# A nanobody against a cyanobacterial DUF4160 protein

A histidine ends the target chain, at the tip of a short loop that runs out of a helix. The target was a DUF4160 domain-containing protein from Cyanophyceae, possibly just one domain of it, and the binder was a nanobody. All structures and binding effects described here were computed, and none was measured at the bench.

Target sequence: MVTVFKQDGLSFRVFPNDHLPSHVHVFKAGGEARIEIAGKDGKAHAITNNGLNRKDLAKAVALVQENQALLLQKWSEYHGEIH

Starting nanobody: QVQLQESGGGLVQAGGSLRLSCAASGSTSRFLVNGWYRQAPGKLRELVAAISSSGTTHYADSVKGRFTISRDNAKNTVYLQMNSLKAEDTAVYYCNAIEFVEGRFVFYWGQGTQVTVSS

The predicted pose of the binder on its target:
């Protein structure tokens, strides 16, 4: 597992051995959401939410969208074909 | 099918500039993200810069303010403008691309181009 970045009390983590779709785990104070990094429309979407409030979830989705290039690259380092 | 080819590397003095290019061929050209990595001898490959299909960008802290990633859709080419180069920027630079095809992500890598910064 890698913590890719932290912001506003949210921790954005990529795990090895995760399955498609590409997603990031977002943690805050014992809560967790899983957010698809790039859906078919090219946008971030919440997949699950277990304990984030509405404000934090909306912020998490927005931050995933703003950092999509980084998150996809880090996800690919675990899950992508090399060469 | 899809091939990525880097160019623009070379020898440059510290403080100088280089522009790397990554041309894609044989592609349907719908990359979700393009990126540049670099690898110096004895070090792990590291992400330098990335640009998404929506145009959002990311830079490693070590290159912020000095490097700029951009894309020319008409030429199917991604660029890395490298200014104020330092000796620690010496590395082989690799471009990559991520595409979503038939419900899965497909990853492509170039062969690399050497950048050497002398003092």
């Amino acid at each position: 597992m890698v913590t890719v970045f932290k912001q506003d009390g949210l921790s954005f983590r990529v795990f090895p051995n995760d399955h498609l779709p590409s997603h990031v785990h977002v943690f805050k104070a014992g809560g967790e959401a899983r957010i698809e990094i790039a859906g078919k429309d090219g946008k971030a979407h919440a997949i699950t939410n277990n304990g984030l409030n509405r404000k934090d979830l909306a912020k998490a989705v927005a931050l995933v969208q703003e950092n999509q290039a980084l998150l996809l690259q880090k996800w690919s380092e675990y899950h992508g074909e090399i060469h | 099918q899809v091939q990525l080819q880097e160019s623009g590397g070379g020898l440059v003095q510290a403080g100088g500039s280089l522009r790397l290019s990554c041309a894609a061929s044989g592609s349907t050209s719908r990359f979700l993200v393009n990126g540049w990595y670099r690898q110096a001898p004895g070090k792990l490959r590291e992400l330098v810069a990335a640009i998404s299909s929506s145009g959002t960008t990311h830079y490693a802290d070590s290159v912020k303010g000095r490097f700029t990633i951009s894309r020319d859709n008409a030429k199917n080419t991604v660029y890395l403008q490298m200014n104020s180069l330092k000796a620690e920027d010496t590395a082989v630079y690799y471009c990559n691309a991520i595409e979503f095809v038939e419900g899965r992500f497909v990853f492509y890598w170039g062969q690399g181009t050497q950048v050497t910064v002398s003092s």

Residues are numbered sequentially along each chain, without an antibody numbering scheme.

## CDR2 and the target helix

The first mutant carried S52D in CDR2. The starting nanobody could not be placed reliably on the target, so Ser52 had no assignable partner. The edit was expected to hurt and was dropped. The mutant's placement was just as uncertain, leaving no contacts to explain the result.

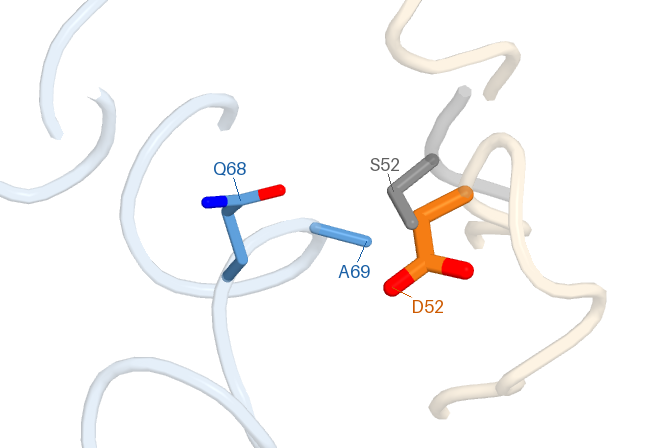
S52D near target Gln68 and Ala69, with the old side chain gray, the new one orange and target residues blue. Only one of the repeated predictions is pictured each time, with dashes for its possible hydrogen bonds; the text follows the consensus of the predictions, so the two can differ.

H58Y replaced another CDR2 residue with no assignable partner. This was expected to help, and the mutant became the current lead. The complex now had a credible pose, with Tyr58 resting against target Leu70. The larger ring plausibly covered that leucine better than a polar imidazole could.

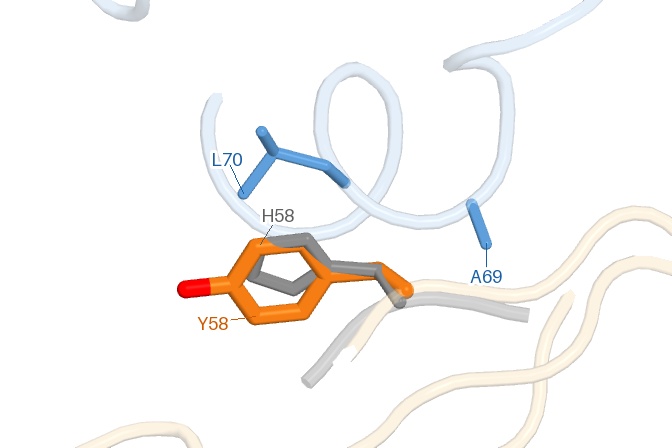
H58Y with target Ala69 and Leu70.

## CDR3 and the target loops

In CDR3, F100L removed a ring that lay against target Leu20. Little difference was expected, and the current lead stood. Leu100 found no stable partner, suggesting that this contact contributed little.

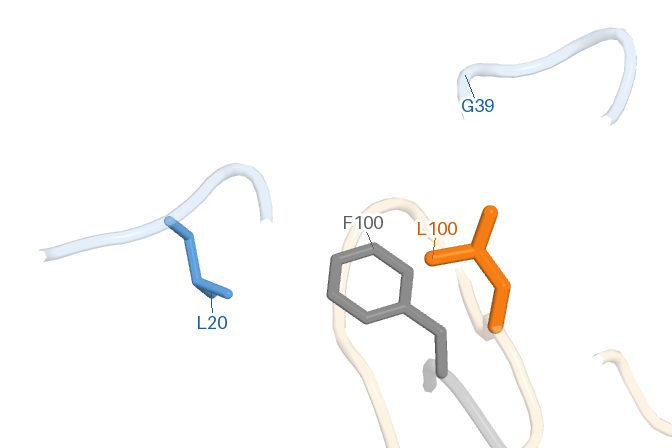
F100L with target Leu20 and Gly39.

F107N changed a residue that leaned on target Ser76 and Glu81. The expected effect was neutral, so Phe107 stayed. Asn107 hydrogen-bonded to the Ser76 backbone and paired its main chain with those of Glu81 and His83. Binder Arg104 also gained packing and a salt bridge with Glu81, and binder Phe105 a backbone bond to it. The cost of stripping water from the amide may have offset these gains.

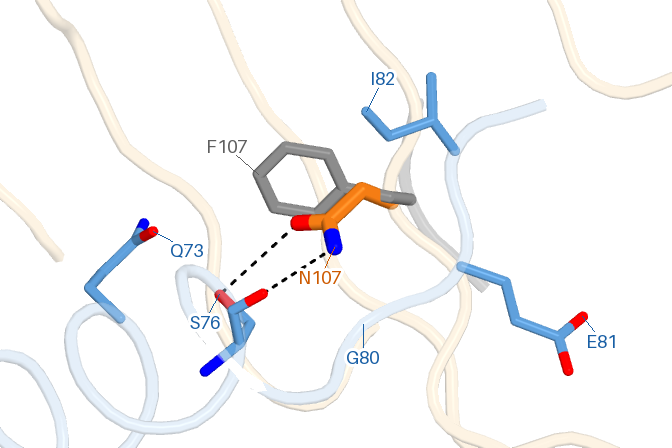
F107N with target Ser76, Gly80, Glu81 and Ile82.

## The helix face

A50S added a hydroxyl to a CDR2 methyl that sat against target Ala69. It was expected to hurt badly and was discarded. The nanobody no longer docked convincingly, perhaps because a snug nonpolar contact offered the hydroxyl no hydrogen-bonding partner.

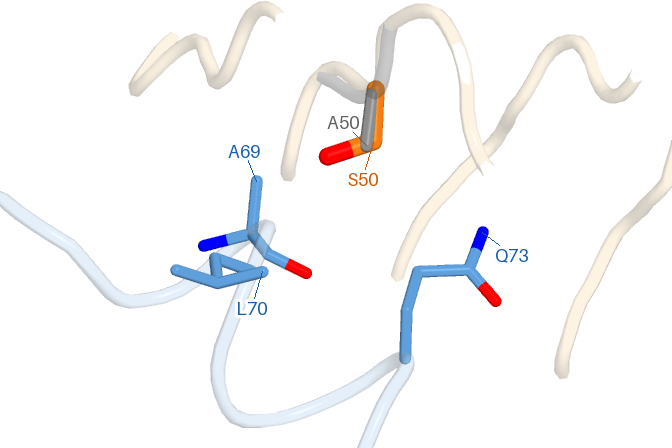
A50S laid onto the earlier design's pose, with target Ala69, Leu70 and Gln73.

## Where the helix meets the tail

F107M again replaced the ring lying on target Ser76 and Glu81. This edit was expected to help greatly and entered the current lead. Met107 kept the packing against Ser76 and made main-chain hydrogen bonds with Glu81 and His83, while binder Arg104 and Phe105 engaged Glu81 as they had with Asn107. Since asparagine had allowed the same backbone pairing without benefit, methionine's flexible, nonpolar side chain probably supplied the difference.

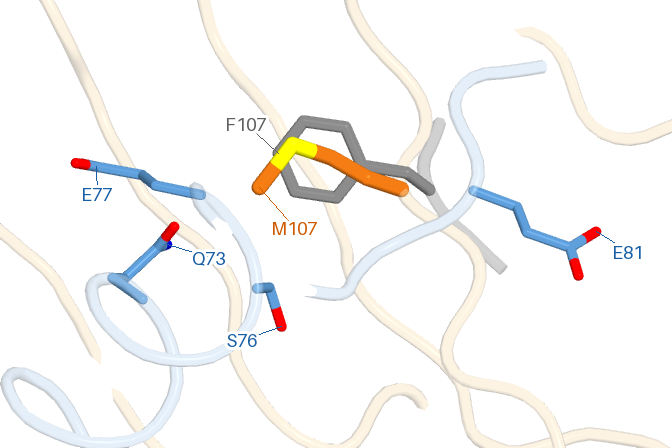
F107M with target Gln73, Ser76, Glu77 and Glu81.

R104K swapped the CDR3 residue that lay along target Glu81 and formed a salt bridge with it. No real change was expected, and arginine was retained. Lysine preserved both interactions, so either long cation seemed to serve.

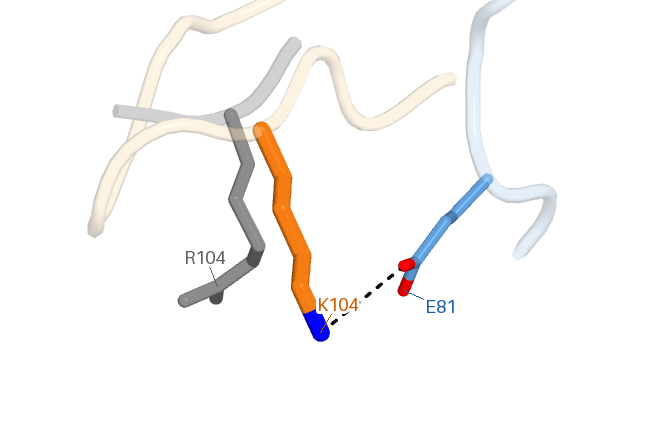
R104K with target Glu81.

## Across the paratope

The next mutant combined V33I, I51L and G103D. Val33 in CDR1 nestled among target Ala69, Leu72 and Gln73, while Ile51 only grazed Ala69 and Gly103 grazed Leu20. Together the edits were expected to hurt severely, and none was kept. All the replacements retained their partners, and binder Leu32 even reached target Leu72. The contacts neither explained the loss nor identified its source.

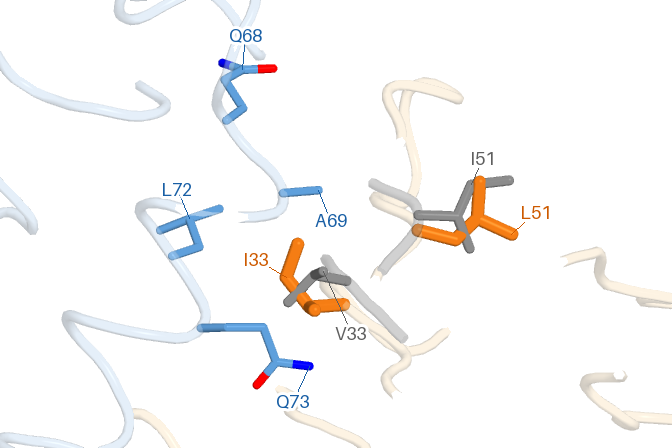
V33I and I51L with target Gln68, Ala69, Leu72 and Gln73.

I51L returned alongside Y58F and M107K. Ile51 brushed target Ala69, Tyr58 covered Leu70, and Met107 met Ser76 and the tail backbone. This set was expected to hurt, leaving the current lead in place. Leu51 and Phe58 kept their contacts. Lys107 bonded to the Ser76 backbone and touched Ile82, holding the main-chain bond with Glu81 but losing that with His83. Elsewhere, binder Thr56 gained a bond to the Ala69 backbone, but Phe100 left Leu20 and Arg104 stopped packing against Glu81. A looser CDR3 may have been responsible, though no edit was isolated.

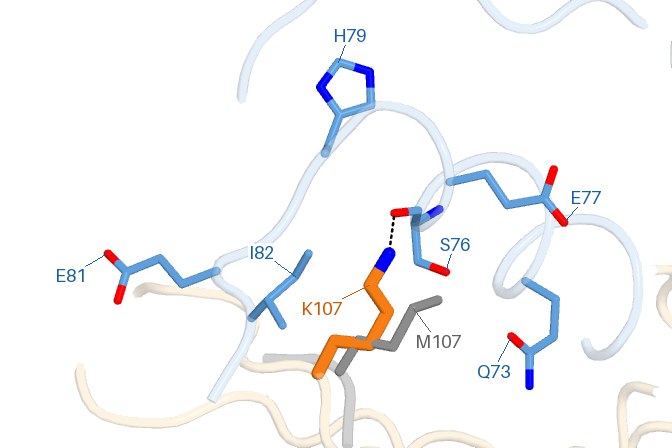
M107K with target Ser76, Glu77, Glu81 and Ile82.

## The tail and its neighbours

M107V shortened the side chain resting on target Ser76. It was expected neither to help nor to hurt, and methionine stayed. Val107 preserved the backbone pairing and packed against Gly80 and Ile82 instead, while binder Arg104 lost its packing with Glu81. The new nonpolar contacts may have balanced the losses.

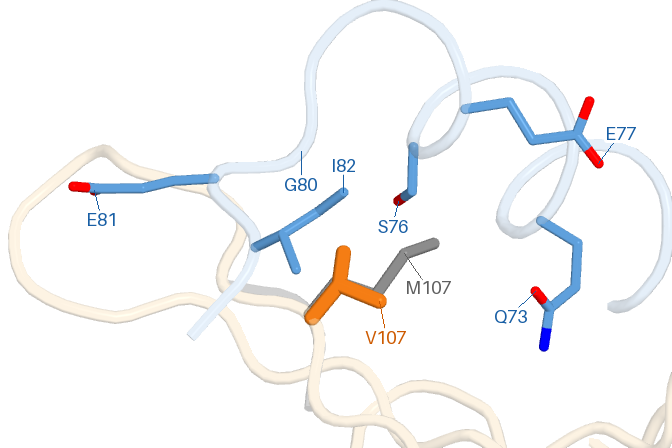
M107V with target Ser76, Gly80, Glu81 and Ile82.

G35R, N96D and Y108F came together. Gly35 skimmed target Gln73, Asn96 hydrogen-bonded to it, and Tyr108 lay against His83. The combination was expected to hurt a great deal and was set aside. No reliable pose remained. Arginine may have crowded Gln73, and aspartate lacks asparagine's hydrogen-bond donor, but the blame could not be apportioned.

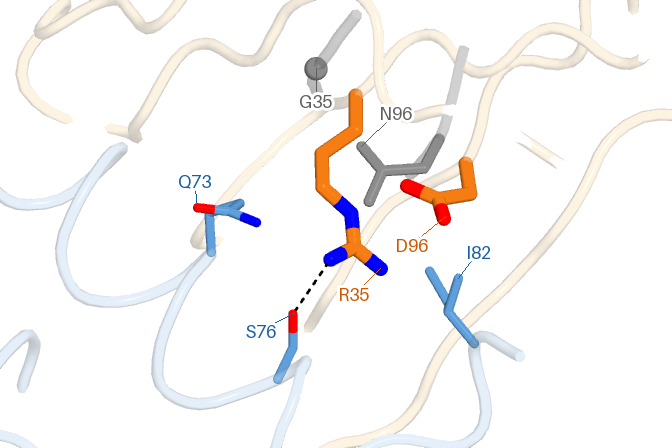
G35R and N96D with target Gln73, Ser76 and Ile82.

M107L put a branched side chain where methionine met target Ser76 and paired with the tail. Expected to hurt, it was not carried forward. Leu107 kept the backbone bonds and touched Ser76, Gly80 and Ile82, and binder Leu32 gained Leu72. These contacts gave no reason for the decline. With valine tolerated, any penalty probably came from leucine's particular shape and not from branching as such.

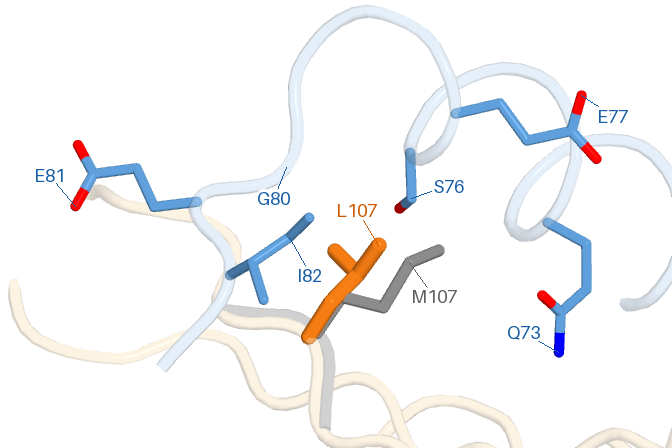
M107L with target Ser76, Gly80, Glu81 and Ile82.

Y108R exchanged the ring lying against target His83 for a long cation. The edit was expected to hurt, so tyrosine remained. Arg108 still reached His83, but a flexible, charged side chain may have made a poorer partner for the imidazole than an aromatic ring.

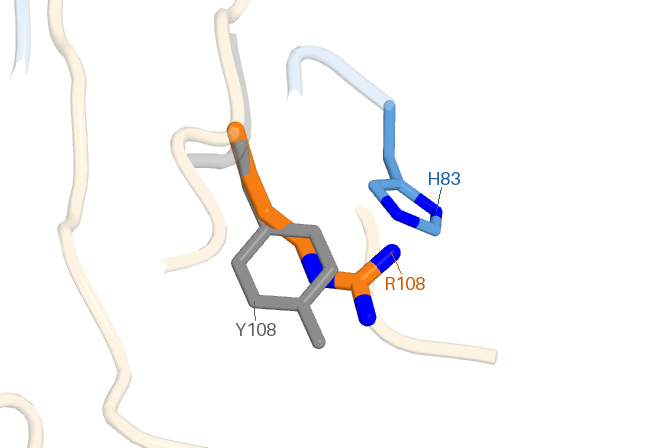
Y108R with target His83.

## The rim of the interface

Y58S, F100L and Y108E replaced the aromatics touching target Leu70, Leu20 and His83, respectively. This mutant was expected to hurt heavily and was abandoned. Ser58 still met Leu70, but Leu100 had no lasting contact and Glu108 scarcely reached His83. Because F100L alone had been neutral in an earlier lead, the other edits were the likelier causes.

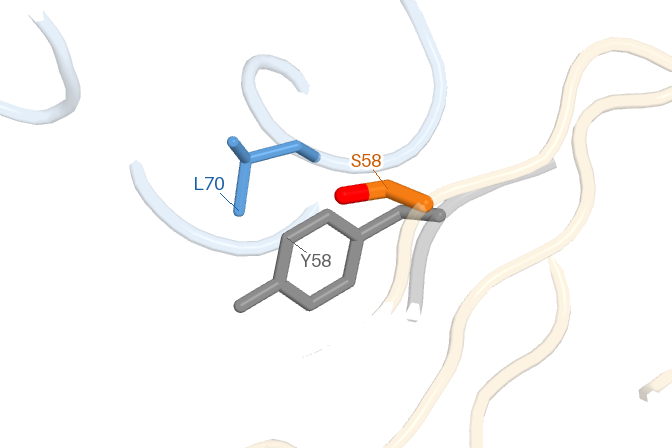
Y58S with target Leu70.

Another mutant joined V33H, T56I and V106K. Val33 sat among target Ala69, Leu72 and Gln73; Thr56 lightly touched Gln65, Glu66, Gln68 and Ala69; and Val106 leaned on His83. The edits were expected to hurt substantially, and the current lead was unchanged. Ile56 settled against Gln65 and Lys106 stayed on His83, but His33 retained only Leu72. A poorer fit to the helix at position 33 was a plausible cause, though not tested alone.

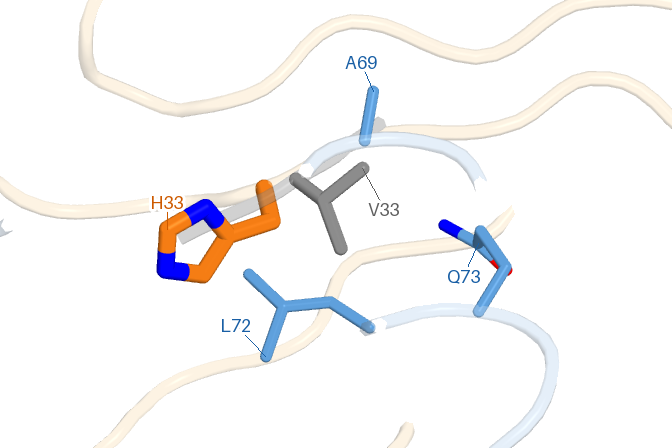
V33H with target Ala69, Leu72 and Gln73.

S54N, G103N and V106I altered a serine hydrogen-bonded to target Gln68, a glycine at the edge of Leu20, and the valine against His83. Jointly they were expected to help, and all passed into the current lead. Each replacement kept its predecessor's contact, so the gain had no clear explanation. Asn54 may have met Gln68 at a better angle, or Ile106 covered more of His83, but neither could be credited alone.

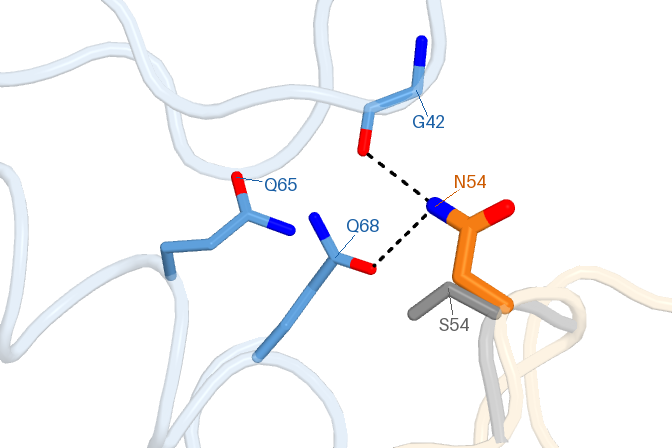
S54N with target Gly42, Gln65 and Gln68.

## What the target wants

The best design carried S54N, H58Y, G103N, V106I and F107M. It had a confident modelled interface and was predicted to bind far better than the starting nanobody.

Final nanobody: QVQLQESGGGLVQAGGSLRLSCAASGSTSRFLVNGWYRQAPGKLRELVAAISSNGTTYYADSVKGRFTISRDNAKNTVYLQMNSLKAEDTAVYYCNAIEFVENRFIMYWGQGTQVTVSS

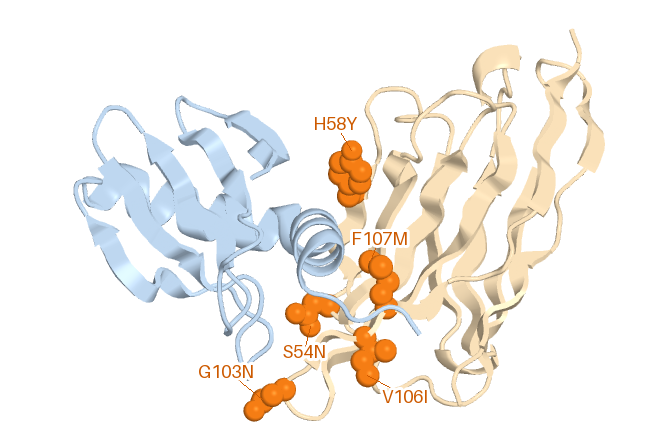
The final complex, with the target pale blue, the binder pale orange and side chains that differ from the start as orange spheres.

Along the target helix, the predictions favored compact nonpolar residues at binder positions 33 and 50 against Ala69, tyrosine at 58 over Leu70, and a hydrogen-bonding side chain at 54 for Gln68. Target Gln73 was held by hydrogen bonds from binder Asn96 and framework Tyr37, with Leu47 and Ile98 packed around it. Tyr37 also bonded to Glu77.

At the target's tail, they favored CDR3 backbone pairing with Glu81 and His83, supported by methionine or valine at 107. Either arginine or lysine at 104 suited Glu81, while an aliphatic residue at 106 and tyrosine at 108 flanked His83. Binder Phe105, never varied, rested against target Leu20, Ser22 and Trp75.

The predictions argued against aspartate at 52, serine at 50, arginine at 108 and leucine at 107, where phenylalanine and asparagine also fell short. Bulk or charge beside Gln73 and larger residues at 33 were suspect, though only from combined edits.